Side-chain substitutions in a minibinder against a YdhG-like protein

The target is a YdhG-like domain-containing protein, with this sequence: MPTSRNNANKNAGSEPKLLSGGNPQIPKGEGDGPVQAYIAAMPEWKRSLGERLDSLIVRTVPDVHKAVKWNQPFYGHDGEGWFLSFRCYTKYVQVQFFRGTSLDPVPPKASKHAEVRYVDICEDDDLDEGRLRSWIEQASNLPGEKM

The starting design is a helical minibinder of 76 residues: SEEERESTKRDALEAMRAFRIFLEESARKAREIREKAIETGDFEKALEDFINLIRAMKYQSIYHKEEAEELKRRLQ

Folding the sequences together gives this model.
């Protein structure tokens, strides 16, 4: 009888399911806690990238407001909407700038949504933190997307 | 390769499951918005929340479609 072993081996709050592309399924929630739960659940090399992205965003926008919505971390300003989200895909993490067409330079990957631009970050990419920080700063000063 | 093709089939099944989860969450949120409107009488807030839900669903539908298109390409 596996009495307490099943209970002892489970961390219900720390073992979220991974969706397609390894994207963690995290219940929606406001604040840093849900975002850290999402990042902690990111698989393999993506976890350290998620930690770097979160740190860079916080250093660039110290009063940033965070949430997990629709199984993605969202970053924005309280009452003013969201400027950035990211999610996991099989071979990359995709950073999504909701007013991406208004950034200089414009991020490289287009979306079917007219204003959105993506930055897809692969495992072997040299992350240009200066460029990314500039984009985050610019995006944080544009009207956010309410969702 | 046969291995890559089987892996893509598994990813496709998981993508379809992820889409179902998205639909279920959307339905729950729509119900919650309606119920709160009835309980509070604050219909201006409820309609704002509803519009925001629809906007979020548009973004998520685009993401799911983009993933499905990539998986379809990998099966060829």
């Amino acid at each position: 009888m596996p009495t307490s072993r099943n209970n002892a081996n489970k961390n219900a709050g720390s073992e979220p399911k991974l969706l397609s592309g390894g994207n963690p399924q995290i219940p929606k929630g406001e604040g840093d806690g849900p975002v850290q739960a999402y990042i902690a659940a990111m698989p393999e090399w993506k976890r350290s990238l998620g930690e770097r992205l979160d740190s860079l965003i916080v250093r660039t926008v110290p009063d940033v407001h965070k949430a997990v919505k629709w199984n993605q971390p969202f970053y924005g300003h309280d009452g003013e909407g969201w400027f950035l989200s990211f999610r996991c895909y099989t071979k990359y993490v995709q950073v999504q700038f909701f007013r991406g067409t208004s950034l200089d330079p414009v991020p490289p990957k287009a979306s079917k949504h007219a204003e959105v631009r993506y930055v897809d970050i692969c495992e072997d990419d040299d992350l240009d933190e200066g460029r990314l920080r500039s984009w985050i700063e610019q995006a944080s000063n544009l009207p956010g997307e309410k969702m | 390769s046969e291995e890559e093709r089987e892996s893509t089939k598994r990813d496709a099944l998981e993508a379809m499951r992820a889409f179902r989860i998205f639909l279920e969450e959307s339905a729950r949120k729509a119900r919650e918005i309606r119920e709160k409107a009835i309980e509070t009488g604050d219909f201006e807030k409820a309609l704002e929340d509803f519009i925001n839900l629809i906007r979020a669903m548009k973004y998520q539908s685009i993401y799911h479609k983009e993933e499905a298109e990539e998986l379809k390409r990998r099966l060829q």

The site combines strands of the target, carrying Gln72, Tyr89, Gln96 and Tyr118, with loops carrying Trp70, Phe98, His113, Met147 and several lysines. The binder meets it mainly through its second helix, with the first alongside. Nothing here is measured, and every structure and effect on binding is a computed prediction. Each variant is compared with the parent sequence, meaning the best design up to that point.

We begin with aspartate in place of Ala18 and leucine in place of Phe19 on the binder's first helix: predicted binding is about level with the parent sequence. Ala18 only grazes target Leu19, whereas aspartate rests against it and hydrogen-bonds to the backbone of target Ser20. Binder position 19 has no lasting contact either way. Losses elsewhere, including the hydrogen bond from binder Tyr63 to target Gln96, may offset the gains. Neither substitution is kept.

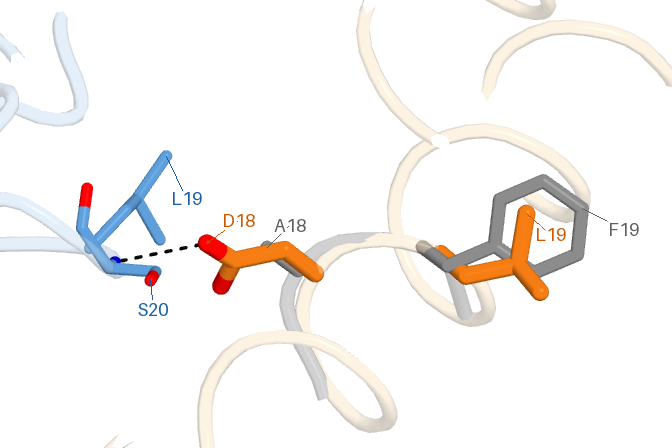
Aspartate in place of Ala18 and leucine in place of Phe19, with old side chains gray, new ones orange, and target Leu19 and Ser20 blue. In every panel, a dashed line is a polar contact in that particular model; the discussion ignores those that don't recur across predictions.

Introducing glutamine in place of Ile21 and tryptophan in place of Phe22 lowers the binder's predicted affinity. In the parent sequence, these first-helix residues respectively brush target Leu19 and Gln25 and lie against target Trp70. The larger ring may crowd Trp70, but the variant cannot be placed reliably, and the two effects cannot be separated.

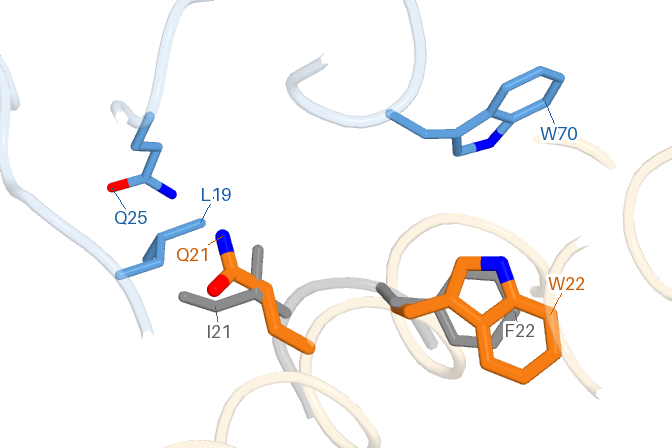
Glutamine in place of Ile21 and tryptophan in place of Phe22, with target Leu19, Gln25 and Trp70.

Leucine in place of Ile21, with methionine in place of Glu66, leaves a weaker predicted binder. Glu66, on the second helix, hydrogen-bonds to target Tyr118, a role that methionine fills poorly. That is a plausible cost, although the modelled arrangement is uncertain and the leucine may also contribute.

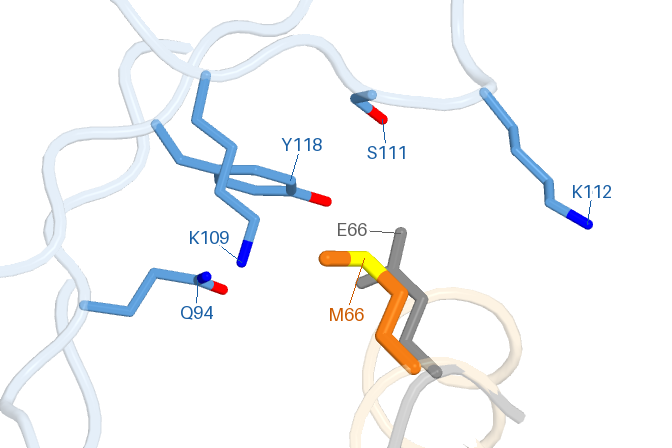
Methionine in place of Glu66, with target Lys109, Ser111, Lys112 and Tyr118.

With tyrosine in place of Asn52 and leucine in place of Arg74 on the binder's second helix, predicted binding goes down. Asn52 sits against target Lys146 and Met147, while Arg74 just reaches target Thr90. A bulky ring may fit badly where a small amide sat, but there is no dependable model of the complex to check this.

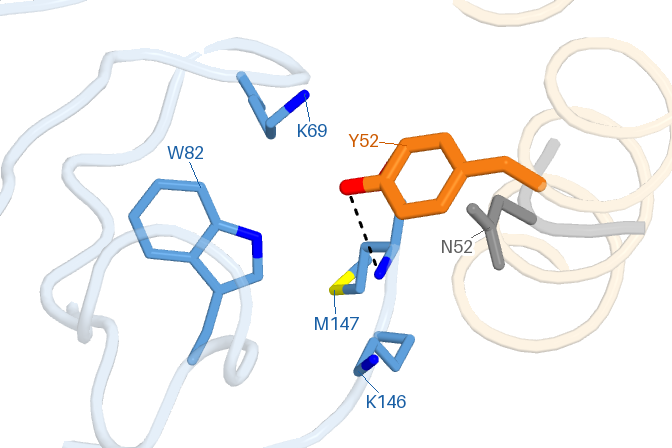
Tyrosine in place of Asn52, with target Lys69, Trp82, Lys146 and Met147.

Introducing tyrosine in place of Glu67 raises the binder's predicted affinity. The second-helix glutamate lies against target Tyr89 and hydrogen-bonds to target Ser20. Tyrosine retains the Tyr89 contact and bonds to target Thr90 instead, and its ring probably makes a better partner for an aromatic surface. New hydrogen bonds also join binder Asp11 to target Thr90, and binder Glu66 to target Ser111 and the Lys112 backbone. Tyr67 enters the parent sequence.

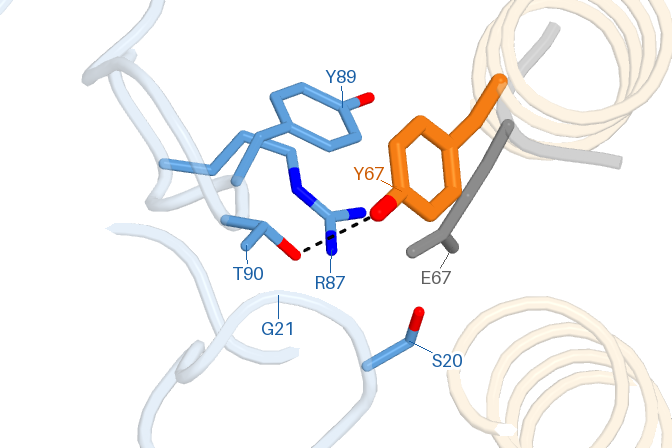
Tyrosine in place of Glu67, with target Ser20, Tyr89 and Thr90.

Leucine in place of Arg55, with asparagine in place of Gln60, leaves a much weaker predicted binder. On the second helix, Arg55 forms a salt bridge with target Glu145 and bonds to the backbone of target Lys146. Gln60 lies against target Trp70 and bonds to target Gln72. Leucine has no polar side chain and asparagine has less reach, so either could explain why the variant finds no convincing placement.

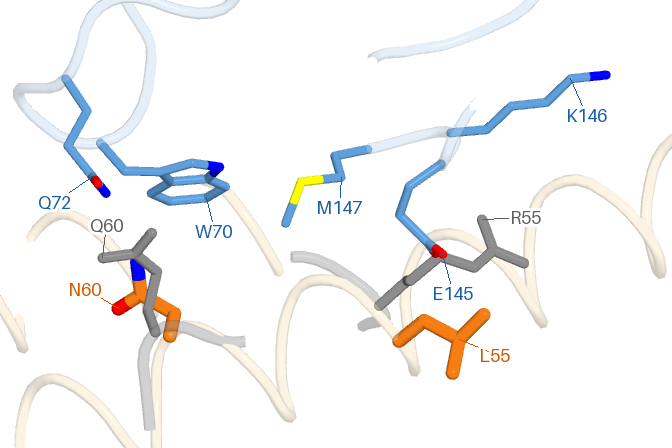
Leucine in place of Arg55 and asparagine in place of Gln60, with target Trp70, Gln72, Glu145 and Lys146.

With leucine in place of Tyr67 on the binder, predicted binding falls below that of the parent sequence. Leucine only skims target Ser20, giving up both the packing against target Tyr89 and the hydrogen bond to target Thr90. Binder Asp11 loses its bond to Thr90 too. Hydrophobic character alone appears insufficient here, and the tyrosine stays.

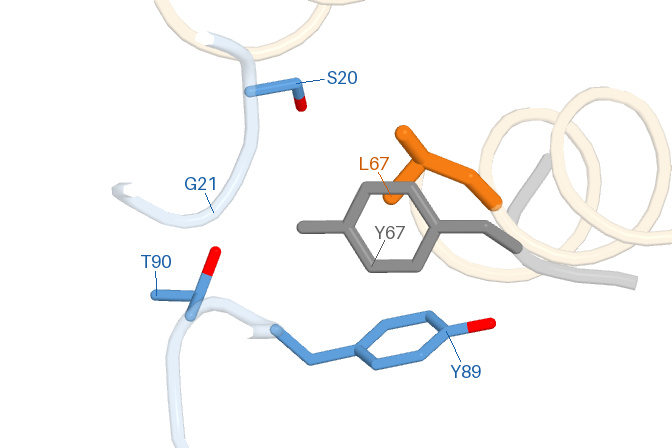
Leucine in place of Tyr67, with target Ser20, Tyr89 and Thr90.

Introducing glycine in place of both Ala56 and Tyr63 greatly raises the binder's predicted affinity. In the parent sequence, Ala56 touches target Trp70 and Met147, while Tyr63 lies against target Gln96 and Tyr118 and bonds to the former. The glycines make little contact. Farther along the second helix, however, Glu66 settles against target Ser111 and Glu70 gains a salt bridge with target Lys109, although binder Tyr67 loses its bond to target Thr90.

Glycine usually destabilizes a helix, so the likely benefit is that removing bulk lets this one seat better. We cannot divide the credit between the substitutions, and both are carried forward.

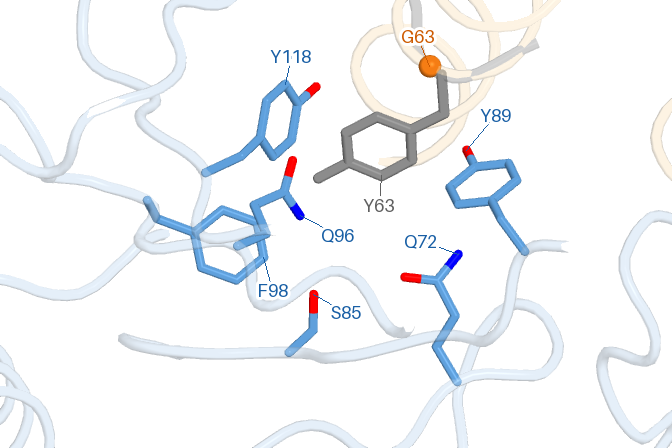
Glycine in place of Tyr63, with target Gln72, Tyr89, Gln96 and Tyr118.

Tryptophan in place of Ile62 leaves a weaker predicted binder. The second-helix isoleucine rests on target His113, and tryptophan extends that contact to target Lys112. Binder Lys65 now also lies near Lys112, so repulsion between positive charges may outweigh the added packing.

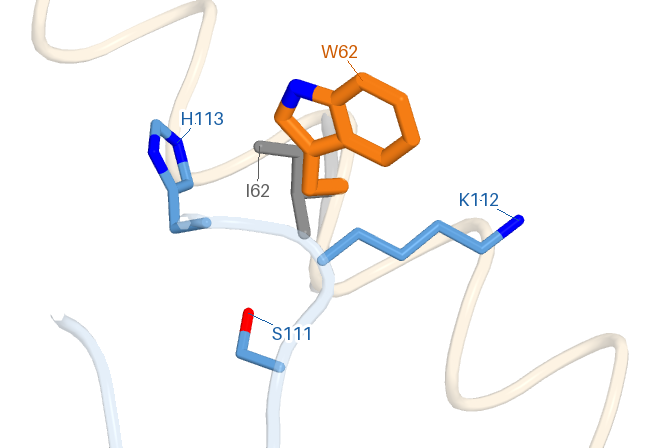
Tryptophan in place of Ile62, with target Ser111, Lys112 and His113.

With glutamate in place of Arg10 on the binder's first helix, predicted binding is essentially flat. Neither side chain holds a contact with the target, which probably explains why reversing the charge matters so little. The parent sequence keeps its arginine.

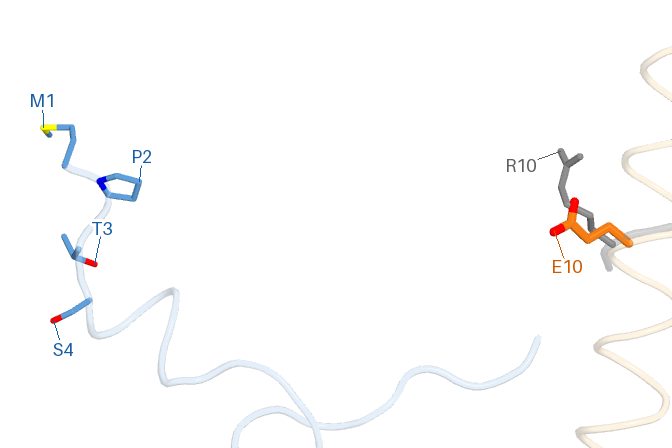
Glutamate in place of Arg10, with target Met1, Pro2, Thr3 and Ser4.

Introducing arginine in place of Tyr59 sharply lowers the binder's predicted affinity. This second-helix tyrosine nestles among target Phe98, His113, Val116, Glu145 and Met147, hydrogen-bonding to His113 and Glu145. With arginine, no reliable complex emerges. The pocket seems to suit a ring with a polar tip, which a flexible, charged chain cannot imitate.

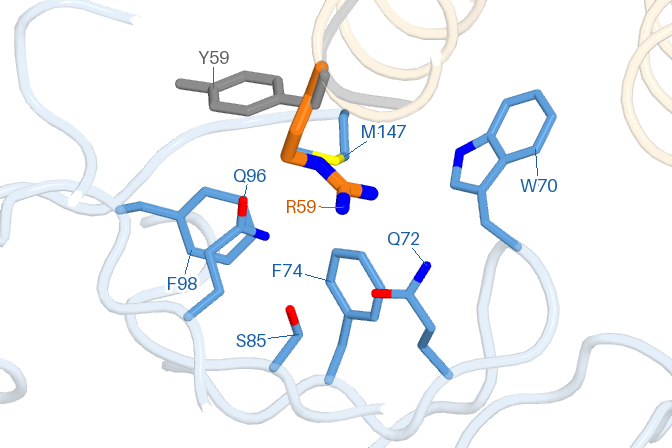
Arginine in place of Tyr59, laid onto the parent sequence's pose, with target Trp70, Phe74, Phe98 and Met147.

Valine in place of Gly56, with tryptophan in place of Arg74, leaves a far weaker predicted binder. Gly56 lightly touches target Trp70 and Met147, where a branched side chain may not fit. Replacing Arg74 removes a positive charge near target Lys91 but also adds bulk. The variant's position on the target is uncertain, and either substitution could be responsible.

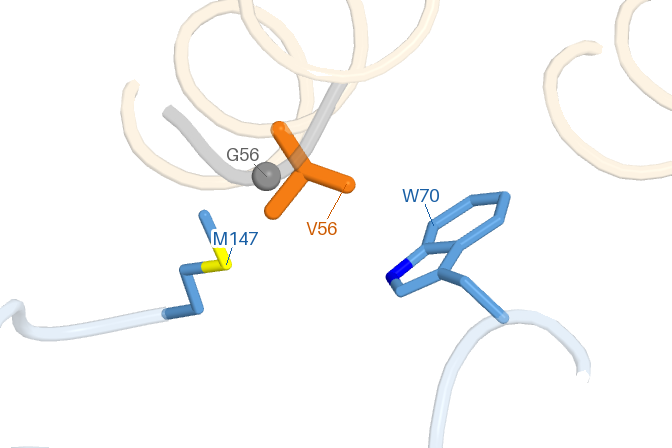
Valine in place of Gly56, with target Trp70 and Met147.

With phenylalanine in place of Asn52 and asparagine in place of Tyr67 on the binder, predicted binding drops steeply. Local contacts hardly explain this: phenylalanine touches target Lys146 as well as Met147, and asparagine still meets target Tyr89. Elsewhere, binder Asp11 and Glu66 lose their packing against target Thr90 and Ser111, and binder Glu70 loses its salt bridge. The pair may disturb how the whole binder sits.

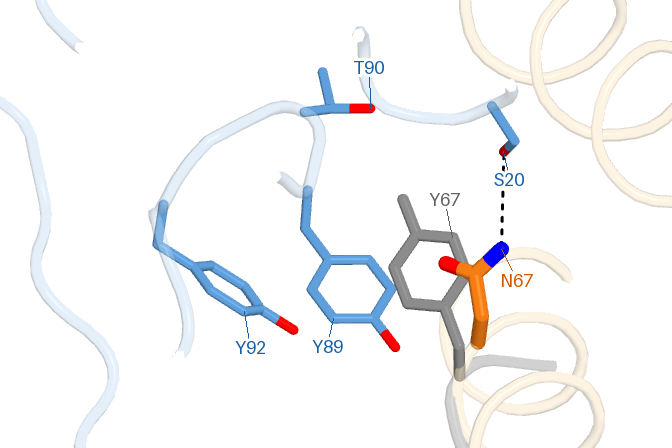
Asparagine in place of Tyr67, with target Ser20, Tyr89, Thr90 and Tyr92.

Introducing threonine in place of Arg10 and valine in place of Phe22 keeps the binder's predicted affinity about the same. Position 10 still has no stable contact, and valine lies against target Trp70 as phenylalanine does. A smaller hydrophobic group apparently serves here, but neither substitution is retained.

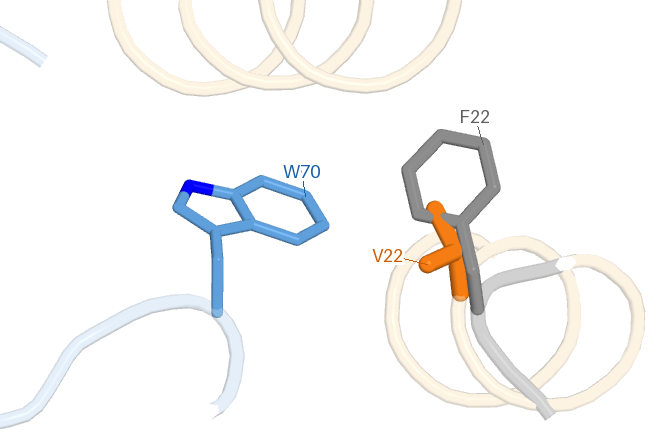
Valine in place of Phe22, with target Trp70.

Alanine in place of Ile21, with threonine in place of Lys29, leaves a much stronger predicted binder. Position 21 makes only glancing contacts before and after. Lys29 lies against target Trp70, whereas threonine merely brushes target Lys28. Between them on the first helix, binder Glu25 now packs against target Lys28 and Trp70 and bonds to the Trp70 backbone.

Smaller neighbors and less positive charge may let Glu25 approach, though neither substitution is tested alone. The gain comes despite binder Arg55 losing its salt bridge to target Glu145. Both substitutions join the parent sequence.

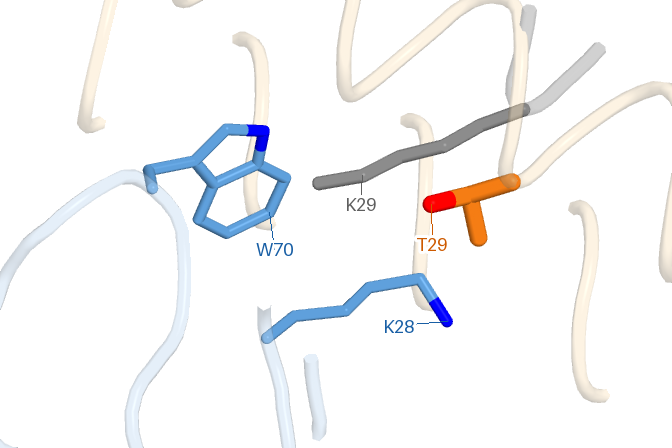
Threonine in place of Lys29, with target Lys28 and Trp70.

With asparagine in place of Asp42 on the binder, predicted binding is roughly unchanged. This loop position lies away from the target with either side chain. The salt bridge from binder Arg55 to target Glu145 returns without evident benefit, and the substitution is not kept.

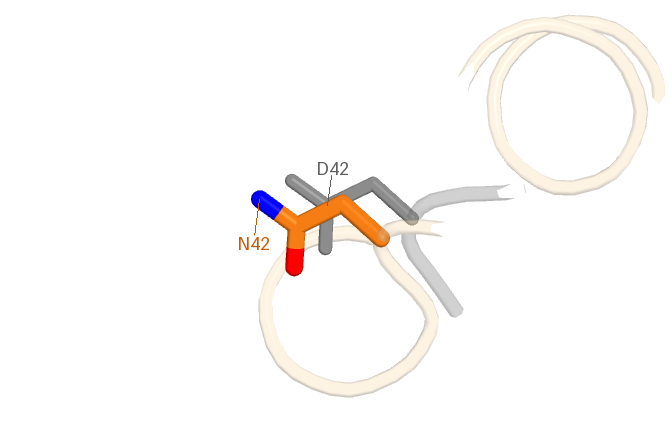
Asparagine in place of Asp42, with no target residue near enough to draw.

The best design overall carries alanine in place of Ile21, threonine in place of Lys29, glycine in place of Ala56 and Tyr63, and tyrosine in place of Glu67. Its interface is modelled with confidence, and its predicted binding is far better than that of the start.

Its sequence is: SEEERESTKRDALEAMRAFRAFLEESARTAREIREKAIETGDFEKALEDFINLIRGMKYQSIGHKEYAEELKRRLQ

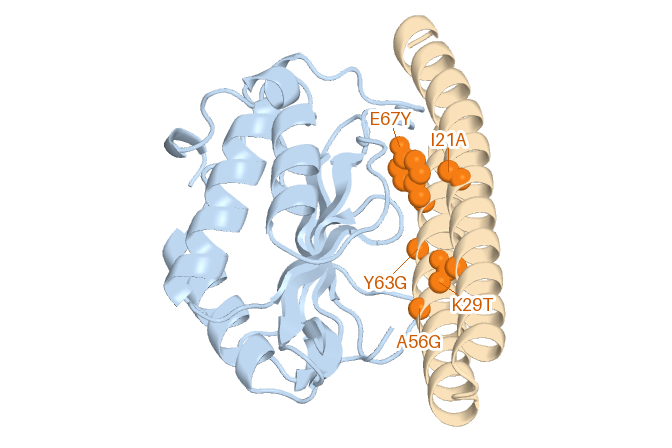
The whole final complex, with the target pale blue, the binder pale orange, and side chains that differ from the start as orange spheres.

Against this target, the predictions favor a second helix anchored by Tyr59 in the pocket around target Phe98 and His113, and by Tyr67 against target Tyr89. They favor covering target Trp70 with binder Leu53, Gln60 and a hydrophobic residue at 22, where phenylalanine or valine appears to serve. Acidic side chains suit the lysine-bearing loops: binder Glu25 and Glu32 meet target Lys28, binder Glu69 meets target Lys112, and binder Glu70 meets target Lys109. Binder Glu66 adds hydrogen bonds to target Ser111 and Tyr118.

The predictions also favor small residues, on evidence from pairs: glycines at binder positions 56 and 63, and alanine at 21 with threonine at 29. They disfavor arginine at 59, tryptophan at 62 and leucine at 67. More tentatively, because these changes never occur alone, they argue against aromatic rings at 52, tryptophan at 22, valine at 56, replacing Arg55, Gln60 or Glu66, and bringing positive charge close to the target's lysines.